# A helical minibinder against a DUF503 domain-containing protein

A tryptophan, set in a loop beside a proline, marked one end of a largely acidic site on the DUF503 domain-containing protein from a Synergistaceae bacterium. An 89-residue minibinder was varied against this site, each candidate being built from the running best and compared with it. All structures and binding outcomes here came from computation, not experiment.

Target: MLRNRGGETTFQLGGVPCYFGILLAELEIPWSRSLKDRRMVVRSLLEKLRKGANVTASDLGPDGAWAMVCLAVATAANDIGQVKSVLDRAEDFLDREAESLDFEMLATRRKVGSYDEFSNREN

Starting binder: PSPELEKYTRELADFFDRLAPDKGEEKDAVLRAAETPQQRFNAVVRLIYGLLGRAGGSKELKELLERARRANAEARREARRAEDEDDDD

In the starting model, binder helix 3 lay against target Glu28, Pro30 and Glu104, and the following loop reached Trp31. Helix 4 presented a row of arginines to target carboxylates from Glu91 to Glu104.

## The target strand and its acidic neighbours

Seemingly, the Q38R variant had about the same predicted affinity as the running best. Gln38, on binder helix 3, had only grazed target Met105 and Leu106. Arginine rested against Leu106 and hydrogen-bonded to its backbone, but the added contact brought no clear gain and the mutation was not kept.

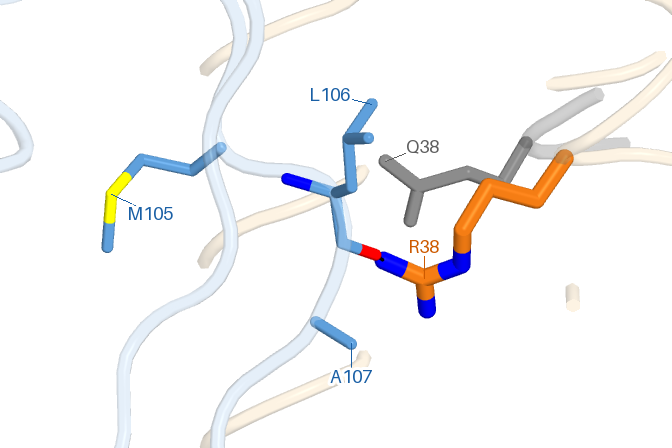
Q38R near target Met105, Leu106 and Ala107, with the old side chain gray, the new one orange and target residues blue. The close-ups each come from a single predicted structure, whose polar contacts are dashed; the discussion ignores those that don't recur across predictions.

There was reason to expect that R69L made binding far weaker. Arg69, on binder helix 4, had lain against target Ala98 and Glu99 and formed salt bridges with Glu99, Asp102 and Glu104. The variant could not be placed reliably, probably because leucine offered no charge to this cluster of carboxylates.

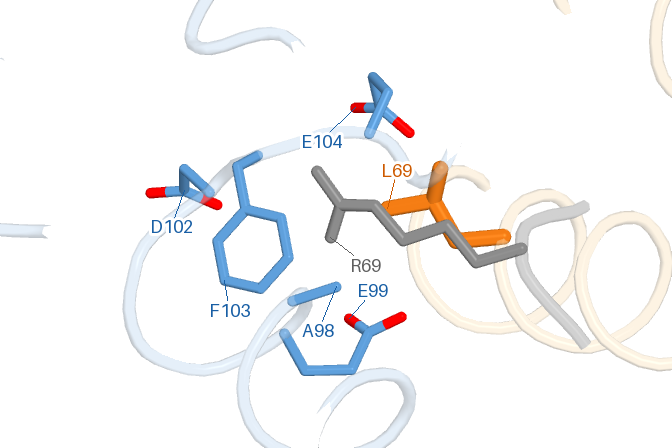
R69L, overlaid on the earlier pose, with target Glu99, Asp102 and Glu104.

With V45L/R69K, predicted binding appeared greatly diminished, and the model settled on no dependable arrangement. Binder Val45, on helix 3, had touched target Glu104, also a partner of Arg69. Lysine kept the charge but lacked the broad guanidinium group that can span several acids. That was a plausible cause, although this candidate did not separate the mutations.

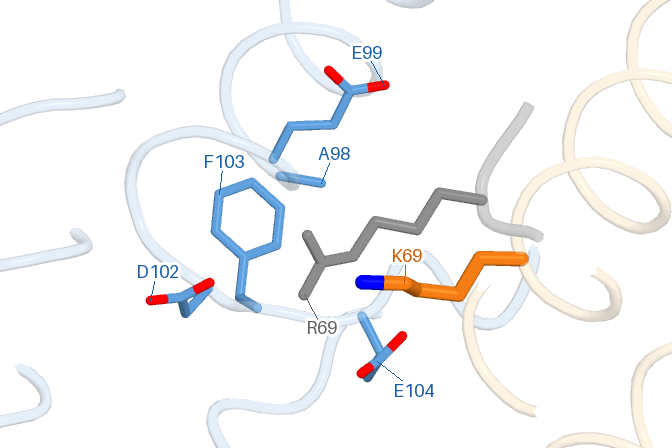
R69K with target Glu99, Asp102 and Glu104.

For R80E, the computed change in binding was a large decrease. Arg80, farther along binder helix 4, had paired with target Glu91 while lying against the like-charged Arg110. Glutamate might have suited Arg110, but would have faced repulsion from Glu91. The complex became too uncertain to interpret, suggesting that the acid was the more important neighbour.

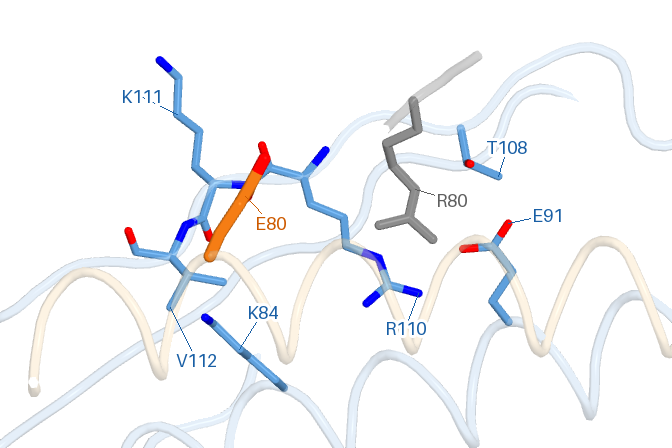
R80E, overlaid on the earlier pose, with target Glu91, Thr108 and Arg110.

The prediction for R69V could be summed up as much worse. Short, branched valine could not replace the salt bridges of binder Arg69 to target Glu99, Asp102 and Glu104, and again no trustworthy pose emerged. The starting design remained the running best.

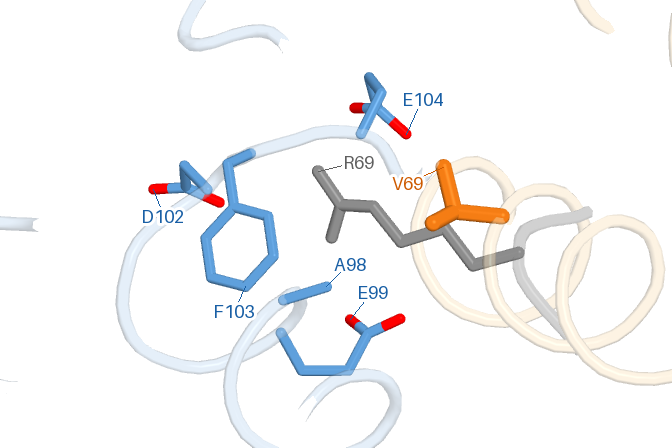
R69V, overlaid on the earlier pose, with target Glu99, Asp102 and Glu104.

## Helix 3 and the tryptophan loop

The Y49R/E66K variant seemed to have higher predicted affinity, and became the running best. At binder position 49, on helix 3, arginine preserved tyrosine's contact with target Pro30, added a salt bridge to Asp102 and hydrogen-bonded through its backbone to Arg33. On helix 4, Lys66 touched target Glu99 as Glu66 had, though Arg69 lost its salt bridge to that residue. Both mutations made the binder more positive near acids, and neither could be credited alone.

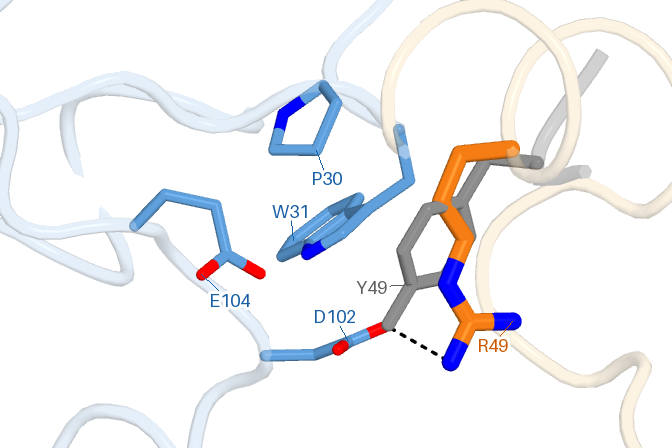
Y49R with target Pro30, Trp31, Asp102 and Glu104.

N42A/R49Y was expected to strengthen binding, and was carried forward. Binder Asn42 had rested on target Leu106, whereas alanine only skimmed Glu28, Glu104 and Leu106. The restored Tyr49 gave up arginine's contacts and leaned on Trp31. Meanwhile, binder Val45 met Pro30, Arg54 paired with Asp102, Arg69 touched Glu99, and Arg77 lost its bridge to Asp95. A smaller residue at 42 may have let helix 3 settle differently, but its effect was not isolated.

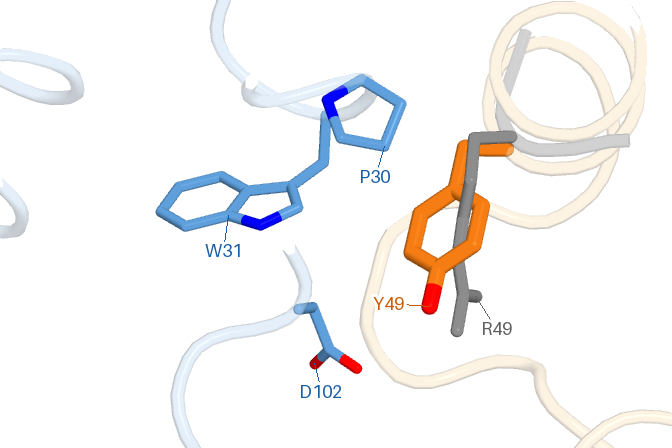
R49Y with target Pro30, Trp31 and Asp102.

In the presence of Q38N/A42N, modelled binding appeared much reduced. Binder Asn38 exchanged glutamine's contact with target Leu106 for a hydrogen bond to its backbone. Asn42 brushed Glu104 and Leu106 but no longer Glu28, and binder Arg77 regained Asp95. These modest shifts did not explain so large a loss, and the pair was dropped.

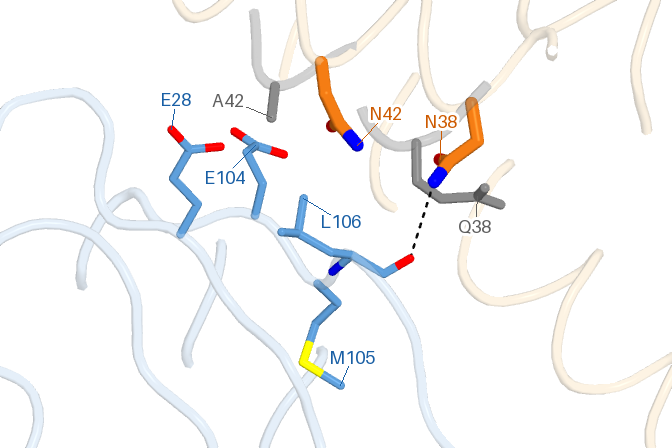
Q38N/A42N with target Glu28, Glu104, Met105 and Leu106.

## Helix 4 and the preceding loop

The predicted effect of R76K on binding was a decrease. Arg76, on binder helix 4, had bridged target Glu91 and Asp95 while lying over Met105 and Thr108. Lysine still paired with Asp95 and touched Glu91 and Thr108, but lost the Glu91 salt bridge and the Met105 contact. Charge alone was apparently insufficient without arginine's reach and breadth, so Arg76 stayed.

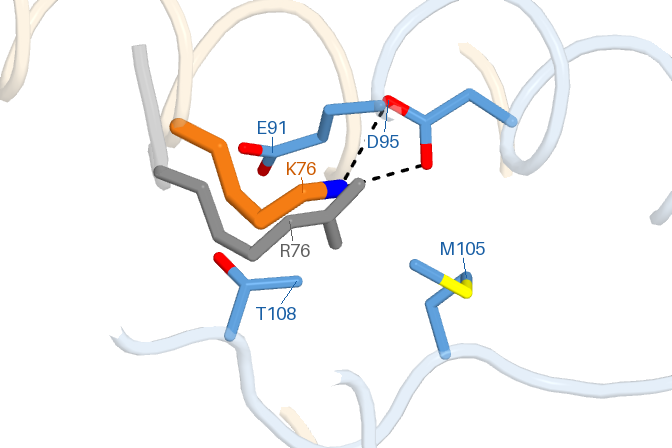
R76K with target Glu91, Asp95, Met105 and Thr108.

In a word, the forecast for A55K was better, and it joined the running best. Neither alanine nor lysine at this binder loop position held a steady contact with the target. However, neighbouring Arg54 gained a hydrogen bond to the backbone of target Ser100, and binder Ala42 closed against Glu28. The benefit was presumably indirect, through loop shape or added positive charge near an acidic surface.

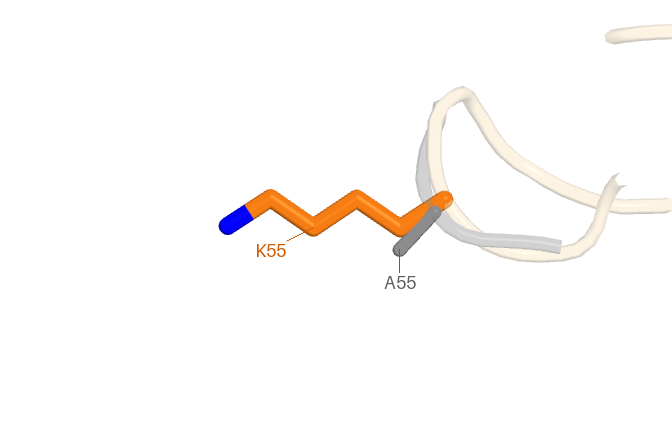
A55K, with no target residue close enough to be drawn.

The R54P variant seemingly had lower predicted affinity than the running best. Binder Arg54 had rested on target Trp31, hydrogen-bonded to the Ser100 backbone and paired with Asp102. Proline, with neither charge nor a hydrogen-bond donor, merely grazed Trp31. Binder Ala42 also drew away from Glu28 and Glu104, while Val45 reached Glu104 and Lys66 reached Glu99. The lost loop contacts may have contributed to the decline.

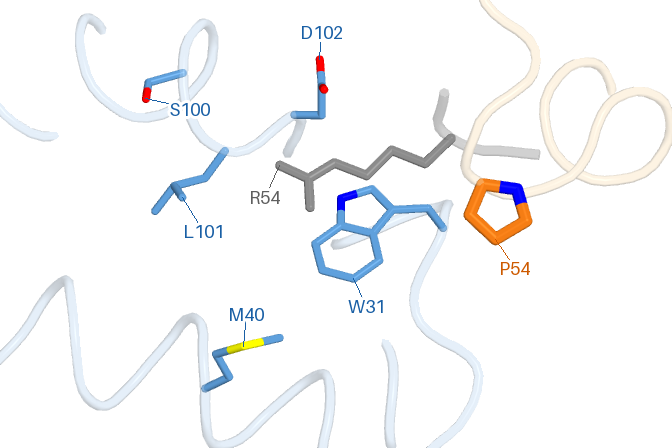
R54P with target Trp31, Ser100 and Asp102.

There was reason to expect that R54P/A68G left binding about unchanged. Binder Pro54 again only grazed target Trp31, and position 68, on helix 4, had no lasting target contact as alanine or glycine. Binder Arg69 left Glu99 and gained a hydrogen bond to the Phe103 backbone, while Ala42 lost Glu28. Glycine may have allowed a compensating adjustment, so the contacts of Arg54 did not seem indispensable. Neither mutation was retained.

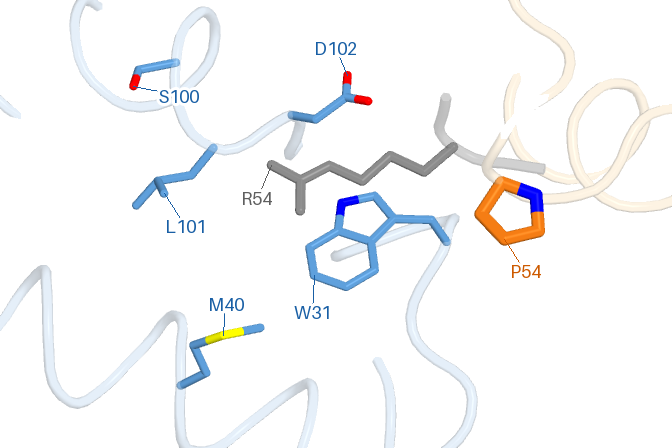
R54P with target Trp31, Ser100 and Asp102.

## Both helices and the binder's tail

With Q38Y/R46Q, computed binding appeared sharply diminished. Binder Tyr38 lay against target Leu106 much as glutamine had. Arg46, on binder helix 3, had paired with Glu28 and touched Pro30, but Gln46 only skirted those residues and target Ala67. Binder Ala42 lost Glu28 and Glu104, and Arg54 lost Ser100, although Arg70 found a salt bridge to Glu99. Removing the charge opposite Glu28 was the likelier cause, though it was not tested alone.

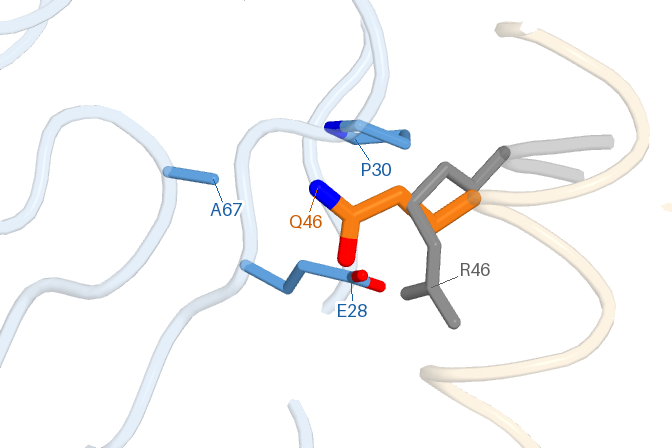
R46Q with target Glu28, Pro30 and Ala67.

For V45L, the predicted change in binding was essentially none. Binder Val45 touched target Pro30, and the longer leucine reached both Pro30 and Glu104. The mutation was not kept, but its tolerance here suggested that R69K had caused the earlier loss with V45L/R69K.

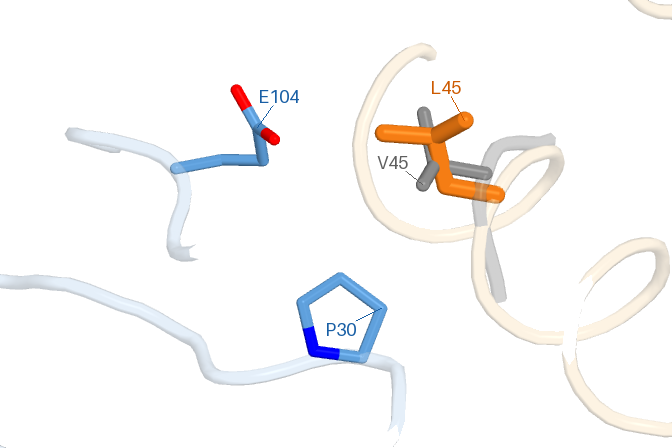
V45L with target Pro30 and Glu104.

One word for the modelled outcome of V45L/L65K was better, and it became the running best. Binder Leu45 again spanned target Pro30 and Glu104. On helix 4, Leu65 had scarcely reached Glu104, whereas Lys65 formed a salt bridge with Asp102. Binder Tyr49 gained a hydrogen bond to Asp102, and Arg69 one to the Phe103 backbone. Arg54 released Ser100 and Asp102, and Ala42 left Glu28. Since V45L alone had been neutral, the gain pointed to a cation beside Asp102, at least in combination with Leu45.

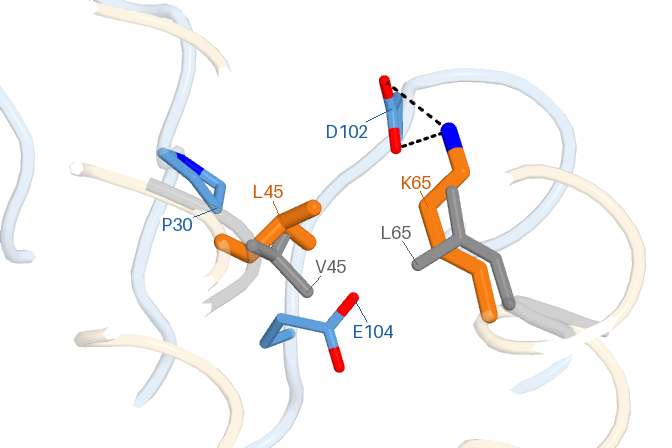
V45L/L65K with target Pro30, Asp102 and Glu104.

The D89S variant seemingly matched the running best in predicted affinity. The binder's last residue made no persistent target contact in either form. Binder Arg77 gained a salt bridge to target Asp92, but without evident benefit, and Asp89 was retained.

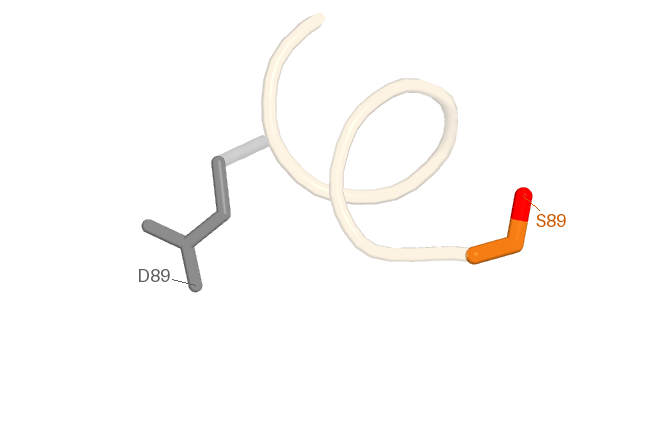
D89S, with the old binder overlaid on the new pose and no target residue close enough to be drawn.

Q38N/A42N, applied to this newer running best, was expected to make binding far weaker. Binder Asn38 kept the contact with target Leu106 and added a hydrogen bond to its backbone, while Asn42 touched Glu104 as alanine had. Binder Arg69 gained contact with Glu104, but Phe41 lost it, and Asn72 lost its hydrogen bond to the Met105 backbone. The pair may have disturbed the fit along this strand, though the responsible mutation remained unidentified.

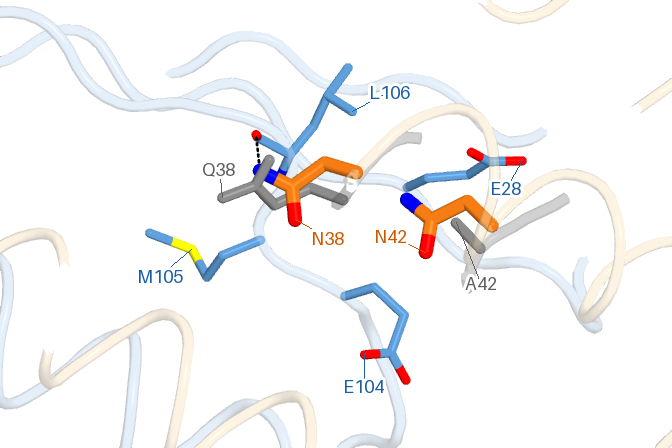
Q38N/A42N with target Glu28, Glu104, Met105 and Leu106.

## The whole interface

The best design carried N42A/V45L/A55K/L65K/E66K. It was predicted to bind far better than the starting design, with a confidently modelled interface.

Final binder: PSPELEKYTRELADFFDRLAPDKGEEKDAVLRAAETPQQRFAAVLRLIYGLLGRKGGSKELKELKKRARRANAEARREARRAEDEDDDD

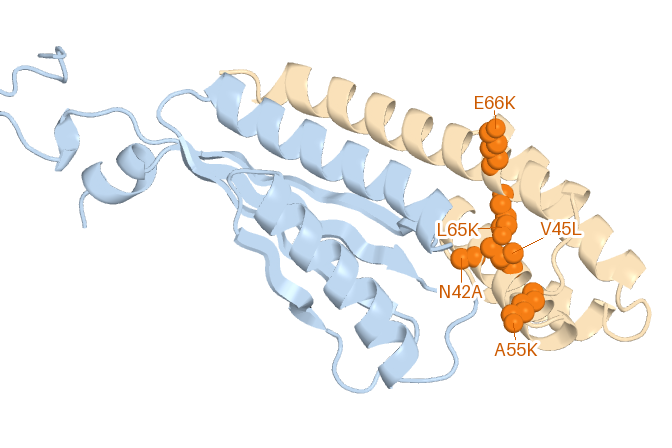
The final complex, with the target pale blue, the binder pale orange and side chains that differ from the start shown as orange spheres.

The predictions favored a positively charged helix 4, with arginine at binder position 69 facing target Asp102 and Glu104, at 76 facing Glu91 and Asp95, and at 80 facing Asp88 and Glu91. Lysine suited position 65, beside Asp102, and Asn72 supplied a hydrogen bond to the Met105 backbone.

On helix 3, the favored arrangement placed Gln38 against target Leu106, Phe41 and a small Ala42 against Glu104, and Arg46 opposite Glu28. An aliphatic residue at 45 and tyrosine at 49 covered Pro30, with Tyr49 and the loop's Arg54 meeting Trp31. Lysines at 55 and 66 accompanied gains without forming salt bridges.

The predictions argued against hydrophobic residues at 69, lysine in place of Arg76 and probably Arg69, and glutamate at 80. R54P alone, Q38N/A42N and Q38Y/R46Q were also disfavored. Extra contacts did not reliably help, and the models mostly favored cations able to reach the target's clustered acids.